# Antibody substitutions against phycobilisome degradation protein NblA

The target was phycobilisome degradation protein NblA from Cyanobacteriota.

Target sequence: MTPTIMRQLWSVVEAAQAMTLLQLDDASLVQWLVKQTTTQALLDPKDTDFLSDYIQARLSLIRDIAYERQQS

Starting antibody Fv, numbered sequentially along each chain: VH: QVQLVQSGAEVKKPGASVKVSCKASGYISKHLFIHWVRQAPGQGLEWMGYIRIESGYTKYAQNFQDRVTMTRDTSISTAYMELSRLRSDDTAVYYCARAIIDPYGIITLKYWGQGTTVTVSS VL: DIVMSQSPSSLSASVGDRVTITCKSSQSLLNSNFDKNGLAWYQQKPGKSPKLLIYWASKLESGVPDRFSGSGSGTDFTLTISSLQPEDFATYYCQQGLDSVTFGQGTKLEIK

Co-folded model of the target and the binder:
Amino acid sequence: MTPTIMRQLWSVVEAAQAMTLLQLDDASLVQWLVKQTTTQALLDPKDTDFLSDYIQARLSLIRDIAYERQQS
Amino acid sequence: QVQLVQSGAEVKKPGASVKVSCKASGYISKHLFIHWVRQAPGQGLEWMGYIRIESGYTKYAQNFQDRVTMTRDTSISTAYMELSRLRSDDTAVYYCARAIIDPYGIITLKYWGQGTTVTVSS
Amino acid sequence: DIVMSQSPSSLSASVGDRVTITCKSSQSLLNSNFDKNGLAWYQQKPGKSPKLLIYWASKLESGVPDRFSGSGSGTDFTLTISSLQPEDFATYYCQQGLDSVTFGQGTKLEIK
Repeated sequence: MTPTIMRQLWSVVEAAQAMTLLQLDDASLVQWLVKQTTTQALLDPKDTDFLSDYIQARLSLIRDIAYERQQS
Repeated sequence: QVQLVQSGAEVKKPGASVKVSCKASGYISKHLFIHWVRQAPGQGLEWMGYIRIESGYTKYAQNFQDRVTMTRDTSISTAYMELSRLRSDDTAVYYCARAIIDPYGIITLKYWGQGTTVTVSS
Repeated sequence: DIVMSQSPSSLSASVGDRVTITCKSSQSLLNSNFDKNGLAWYQQKPGKSPKLLIYWASKLESGVPDRFSGSGSGTDFTLTISSLQPEDFATYYCQQGLDSVTFGQGTKLEIK
């Protein structure tokens, strides 16, 4: 997975409403983030698969970022 | 809302130890790191190290490596910093601080305790 | 270790002035994987805890007035106050946070 895709994913997470990140179940959140991240970029299929696995491994981090955002 | 509440002021003699507590309120993430920063009177900020609350993993600043011990009690969301073999130049305000949670591995200290004054006098 | 140097160490300015404070690091603070700089700015008033103003070099912290801005990348960074207010009397610190933490020595800002 390229640095560009990682940067785009975390930009999507930064811009998303905390409620969106917190209310979706695991599968829905992964699908939603993949869709948002790939909407603005040309990706080959290998990058899309890696992105899905990357997000899935980091769901607790993503939700903790969202929880912290709500606390401020 | 996130708050860090520290233990009260301490007066110590040279050669003693001091243990300062820092209780975090709010939700506890497995990504929670508590940092310790001190400030001598009229001086700048000096980082002492951090502890990861979940694991107890510590990283100490070089200057404090041989005298500082950081511990935690996860059941009460409290971190501790102990500084041993105190000298008069350890007189300072000791702050705990919590880093923001980010995916970049960058340390940014957003939430600060009120500070604990430690006075070391002969 | 990464050394952080601030300039100036002190300055005086009038309400309404534009103020700049610079910070240099001995090593690049850029995380190239994420294109983020590990640089933060803090304000500290006498007897108070530091307050985060800016992180990742240029991101304004929530609740901080927009007269504060940060710029720079790599080794050279600037904090700007566009129109100085009486409540901006304080000491300002830059801080690197790549793997450990180092603070600059501080800049004391006095209001004339």

Every structure and outcome here reflects a computational model's view of the interface, and none was measured in a laboratory.

## Design 1: heavy H31R

Heavy H31R, in CDR-H1, was predicted to strengthen binding. The histidine had rested against target S60 and L61 and hydrogen-bonded to target D64. Arginine kept the L61 contact, hydrogen-bonded to both the side chain and backbone of S60, and formed a salt bridge with D64, although neighbouring heavy K30 lost its own bond to S60. A long, positively charged side chain with several hydrogen-bond donors probably suited this patch because it could engage the serine and the acid together. This design became the running best.

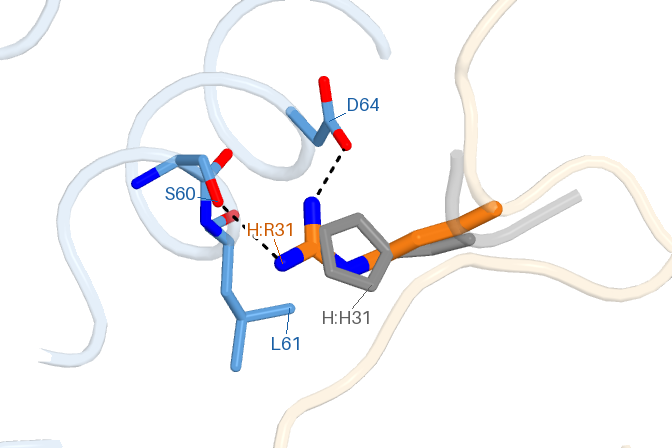
Heavy H31R beside target S60, L61 and D64, with the old side chain in gray, the new one in orange and target residues in blue. In every panel, a dashed line is a polar contact in that particular model; the text follows the consensus of the predictions, so the two can differ.

## Design 2: light S62G

Light S62G, in CDR-L2, was predicted to be tolerated, ranking about level with the running best. Neither serine nor glycine made a lasting contact with the target, which may be why removing the side chain mattered little. Elsewhere, heavy P103 lost contact with target I65 at no apparent cost. The substitution was not carried forward.

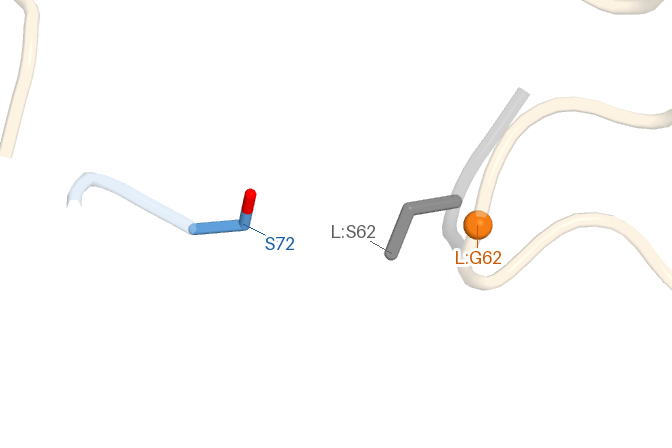
Light S62G, shown with target S72.

## Design 3: heavy Y104A

With heavy Y104A, in CDR-H3, the antibody was expected to be a weaker binder. Tyrosine had lain against target W10, whereas alanine made no consistent contact. The salt bridge from light K36 to target E14 also disappeared, while heavy I101 gained contact with target I65. Tryptophan offers a broad surface to another ring, and a methyl group was probably too small to cover it. Tyrosine stayed.

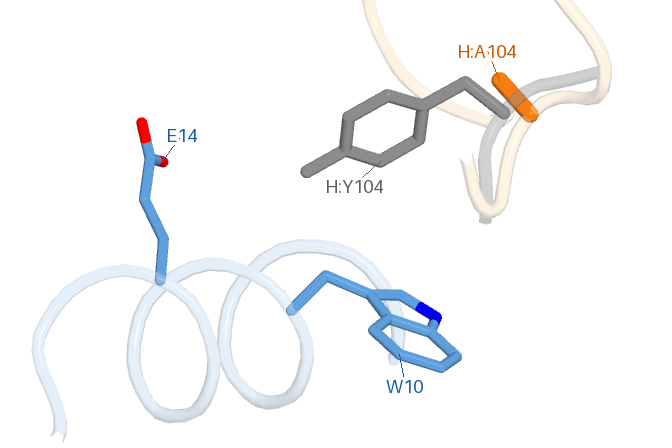
Heavy Y104A, shown with target W10 and E14.

## Design 4: heavy P103L

Heavy P103L, also in CDR-H3, ranked far lower than the running best. Proline had nestled against target W10 and I65, but with leucine the antibody could not be placed reliably, so no new contacts could be read. Both residues are nonpolar, suggesting that hydrophobicity alone was insufficient. Proline's compact ring also restricts the backbone and may have held the loop in a suitable shape. It was retained.

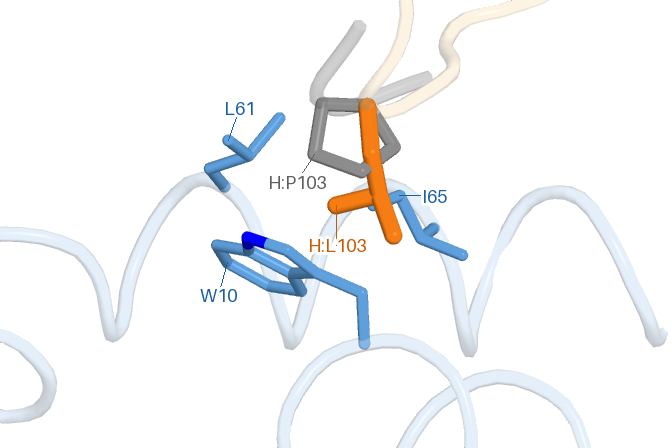
Heavy P103L, shown with target W10, L61 and I65.

## Design 5: heavy R31N

Heavy R31N was predicted to be severely damaging. Asparagine still hydrogen-bonded to target D64, but the salt bridge and the contacts with target S60 and L61 were gone. Other contacts vanished too: heavy Y27 with target Q71, light F34 with target M6, and light D35 with target R7. The short, neutral amide apparently lacked both the reach and the charge of arginine, which remained in the running best.

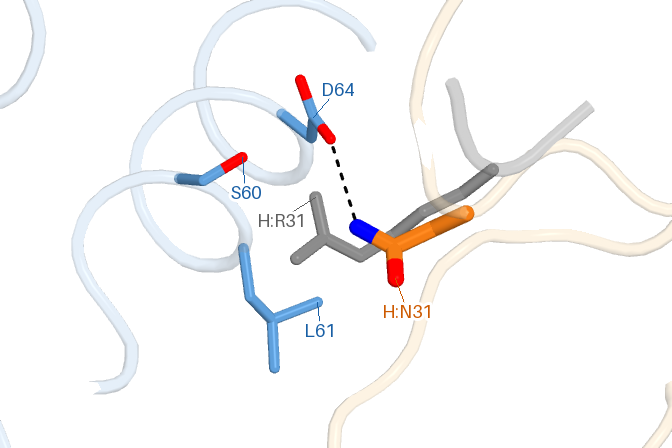
Heavy R31N, shown with target S60, L61 and D64.

## Design 6: heavy Y104K

Heavy Y104K was predicted to weaken binding greatly. Tyrosine had covered part of target W10, while the lysine variant gave no dependable binding arrangement. A lysine can in principle pair with an acid such as nearby target E14, but no such benefit was evident. Taken with the alanine result, this suggested that the position favored a broad aromatic ring, and tyrosine was kept.

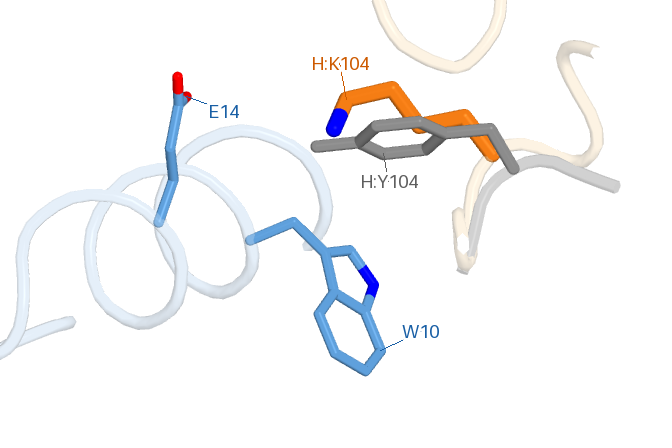
Heavy Y104K, shown with target W10 and E14.

## Design 7: heavy A99H

Heavy A99H, in CDR-H3, left the ranking essentially unchanged. Alanine had only grazed target E68, and histidine did no more despite its larger, polar ring. The position seemed to have room for extra bulk without offering it a useful partner. The running best kept alanine.

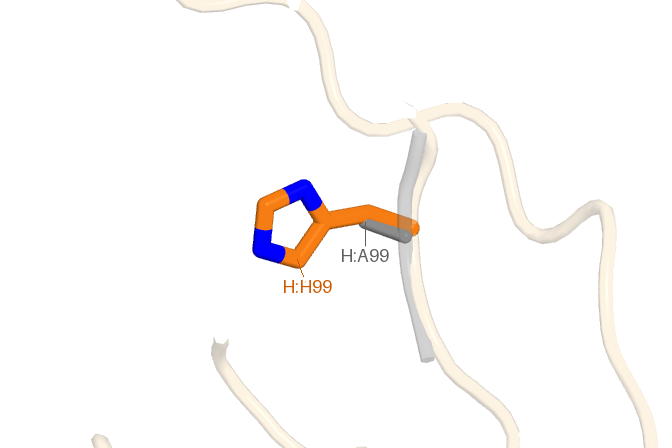
Heavy A99H, with no target residue near enough to be drawn.

## Design 8: heavy P103Y

The design carrying heavy P103Y was expected to be a much weaker binder. Where proline had met target W10 and I65, tyrosine left the antibody's placement uncertain. An aromatic ring was therefore not automatically helpful near the tryptophan. As with leucine, the cause may have been added bulk, lost backbone restraint or both, and the substitution was dropped.

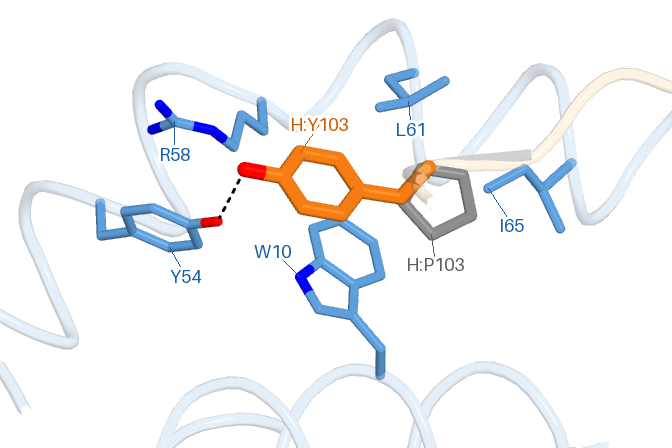
Heavy P103Y, shown with target W10, Y54, R58, L61 and I65.

## Design 9: light N33T

Light N33T, in CDR-L1, was predicted to be advantageous. Asparagine and threonine both hydrogen-bonded to target R7 through their own backbone, and the only contact change was that heavy P103 no longer met target I65. The contacts thus did not explain the gain. Threonine branches close to the backbone and might have steadied the loop, though that is conjecture. It joined heavy H31R in the running best.

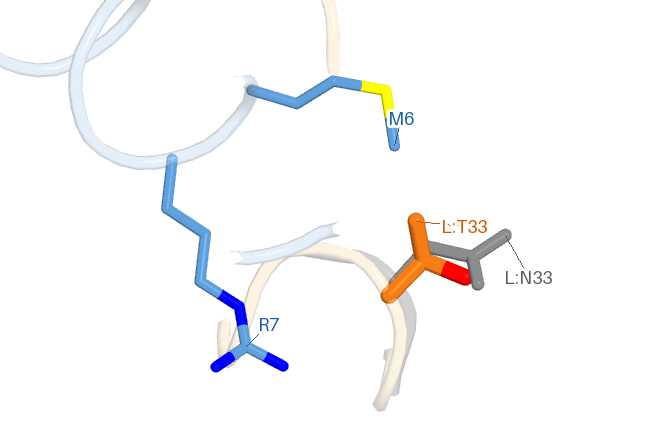
Light N33T, shown with target M6 and R7.

## Design 10: heavy I101D

Heavy I101D, in CDR-H3, ranked far lower. Isoleucine had pressed against target D64 and E68 while its backbone hydrogen-bonded to E68. With aspartate, no trustworthy model of the complex emerged. The substitution removed nonpolar surface and introduced a negative charge at a position facing two target acids, making repulsion a plausible cause. Isoleucine stayed.

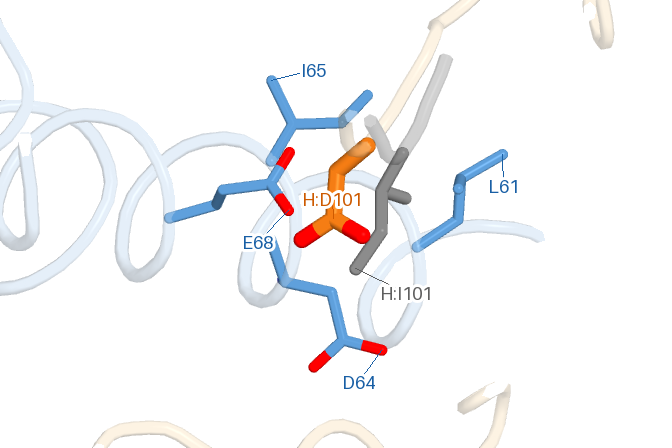
Heavy I101D, laid onto the earlier design's pose, with target L61, D64, I65 and E68.

## Design 11: heavy I101L

Heavy I101L was predicted to weaken binding. Leucine preserved the packing against target D64 and E68 and the backbone bond to E68, but heavy R31 lost its hydrogen bond to the backbone of target S60. Leucine and isoleucine differ only in where they branch, so a small change in shape may have disturbed the adjoining contact. Even a conservative substitution can have effects beyond its own partners. This one was not kept.

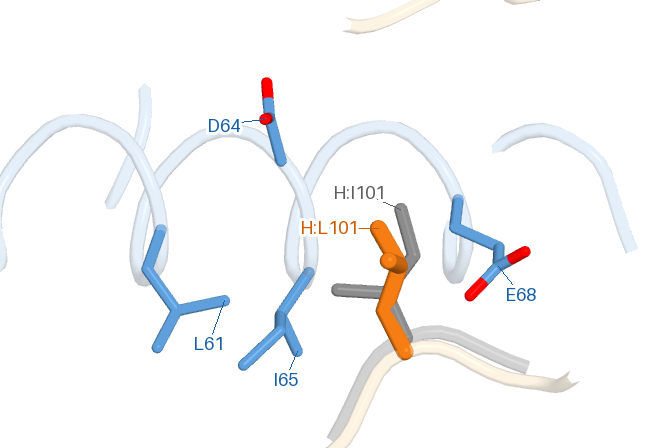
Heavy I101L, shown with target L61, D64, I65 and E68.

## Design 12: light T33A

Light T33A ranked lower than the running best. Alanine made the same backbone hydrogen bond to target R7, so the contacts again offered no explanation. Threonine had now outranked both asparagine and alanine, consistent with an indirect effect of its branched side chain on loop shape. It remained in place.

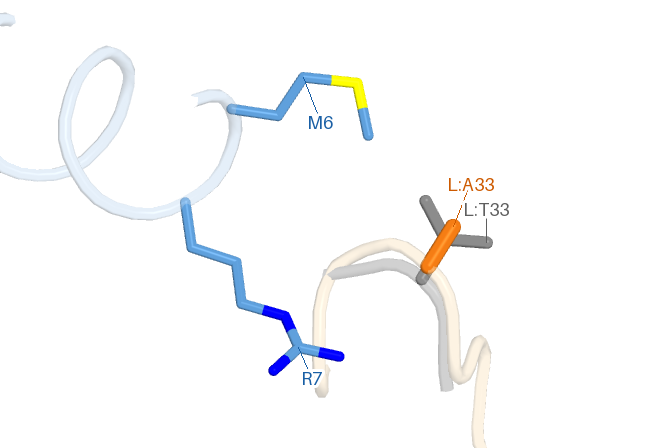
Light T33A, shown with target M6 and R7.

## Design 13: heavy R31Y

Heavy R31Y was predicted to be damaging. Tyrosine hydrogen-bonded to target S60 and lay across S60, L61 and D64, but lacked arginine's salt bridge and its bond to the S60 backbone. Heavy K30 regained its bond to target S60, while heavy Y27 lost contact with target Q71. Covering the patch with a neutral ring apparently could not replace pairing with its charge, and arginine was retained.

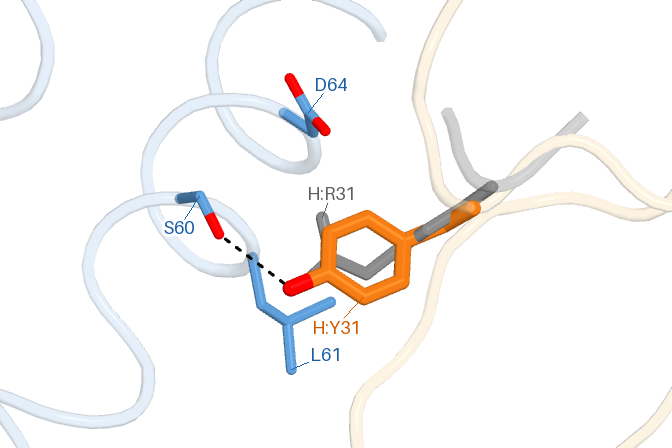
Heavy R31Y, shown with target S60, L61 and D64.

## Design 14: heavy D102N

With heavy D102N, in CDR-H3, the antibody was expected to be a stronger binder. Aspartate had only brushed target L61, and asparagine brushed both L61 and I65, too small a difference to explain the result. Asparagine is similar in size but uncharged. Removing a negative charge may have helped beside these nonpolar residues, on a helix that also carried acidic target D64 and E68. The substitution entered the running best.

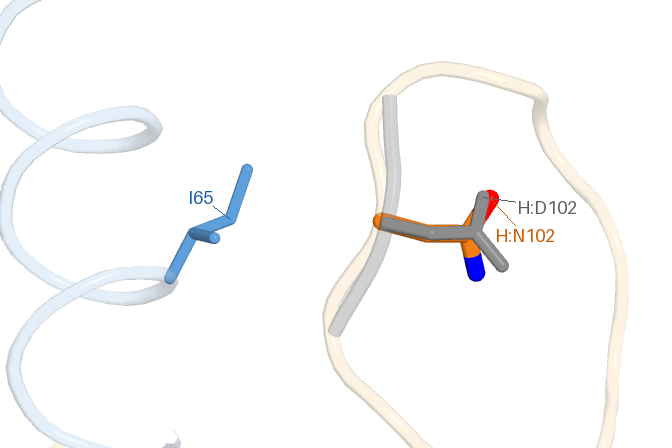
Heavy D102N, shown with target I65.

## Design 15: heavy R31H

Heavy R31H, which restored the starting residue, ranked lower. Histidine again leaned on target S60 and L61 and hydrogen-bonded to target D64, and heavy K30 recovered its bond to S60. Arginine's salt bridge and its own bonds to S60 were lost. This mirrored the first design and suggested that arginine's advantage persisted alongside light T33 and heavy N102. The running best was unchanged.

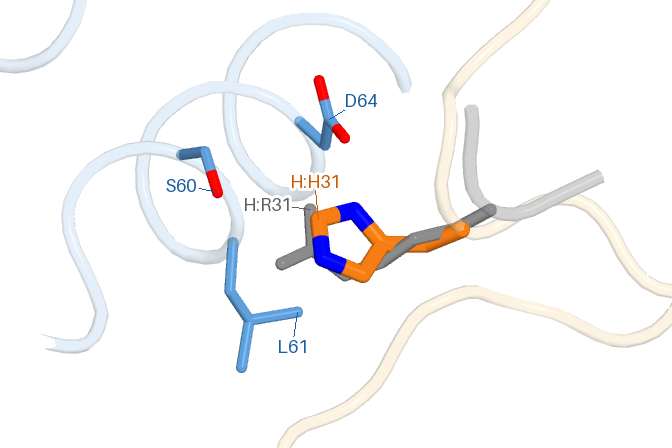
Heavy R31H, shown with target S60, L61 and D64.

## Design 16: light F34E

Light F34E, in CDR-L1, was predicted to weaken binding sharply. Phenylalanine had sat against target M6 and W10, whereas glutamate made only glancing contact with target R7 and W10 and formed no salt bridge with that arginine. A carboxylate is costly to remove from water and was probably a poor replacement for a ring on this nonpolar surface. Phenylalanine was kept.

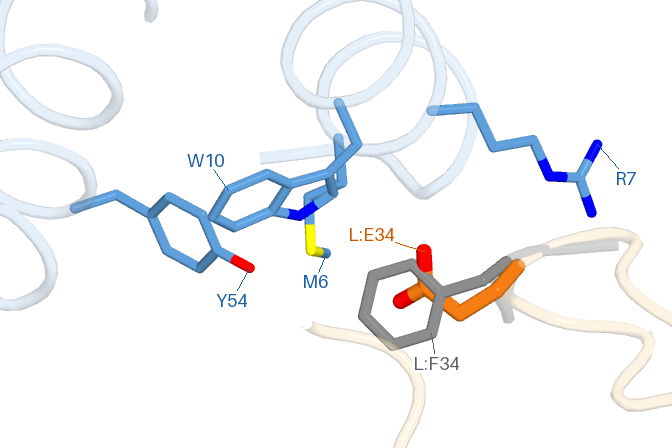
Light F34E, shown with target M6, R7, W10 and Y54.

## The final design: heavy H31R + heavy D102N + light N33T

The best overall was design 14, carrying heavy H31R + heavy D102N + light N33T. It ranked far higher than the starting antibody, and its interface was predicted with confidence.

Final sequence: VH: QVQLVQSGAEVKKPGASVKVSCKASGYISKRLFIHWVRQAPGQGLEWMGYIRIESGYTKYAQNFQDRVTMTRDTSISTAYMELSRLRSDDTAVYYCARAIINPYGIITLKYWGQGTTVTVSS VL: DIVMSQSPSSLSASVGDRVTITCKSSQSLLNSTFDKNGLAWYQQKPGKSPKLLIYWASKLESGVPDRFSGSGSGTDFTLTISSLQPEDFATYYCQQGLDSVTFGQGTKLEIK

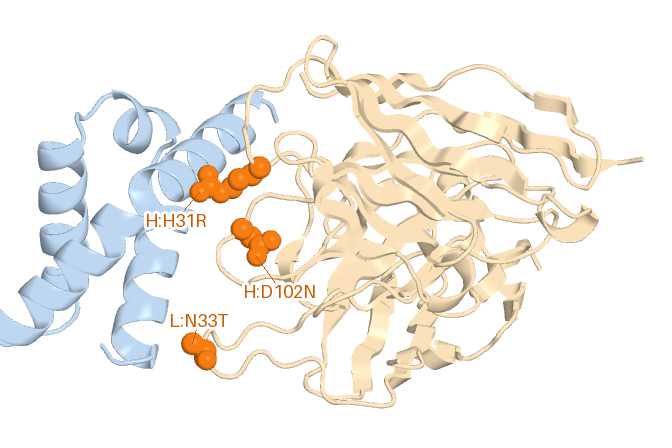
The whole final complex, with the target in pale blue, the antibody in pale orange and the side chains that differ from the start as orange spheres.

## What this target wants from a binder

Along the target helix bearing S60, L61, D64 and E68, the predictions favored a long, positive side chain at heavy 31. Arginine bonded to both target S60 and D64 and outranked histidine, tyrosine and especially asparagine. At heavy 101 they favored nonpolar isoleucine against target D64 and E68, and at heavy 102, neutral asparagine over aspartate.

Around target W10, the predictions favored rings: proline at heavy 103, tyrosine at heavy 104 and phenylalanine at light 34, which also met target M6. In the final model, the tyrosine additionally hydrogen-bonded to target E14. Threonine was preferred at light 33, although its bond to target R7 came from the backbone.

The final interface also included heavy S29 hydrogen-bonding to target D64, light S32 and D35 contacting target R7, and light K36 pairing with target E14. These positions were never varied, so their preferences remained untested. The substitutions at heavy 99 and light 62 made little difference.

The predictions argued most strongly against an acid at heavy 101 or light 34, lysine at heavy 104, a short neutral side chain at heavy 31, and bulkier replacements for heavy P103.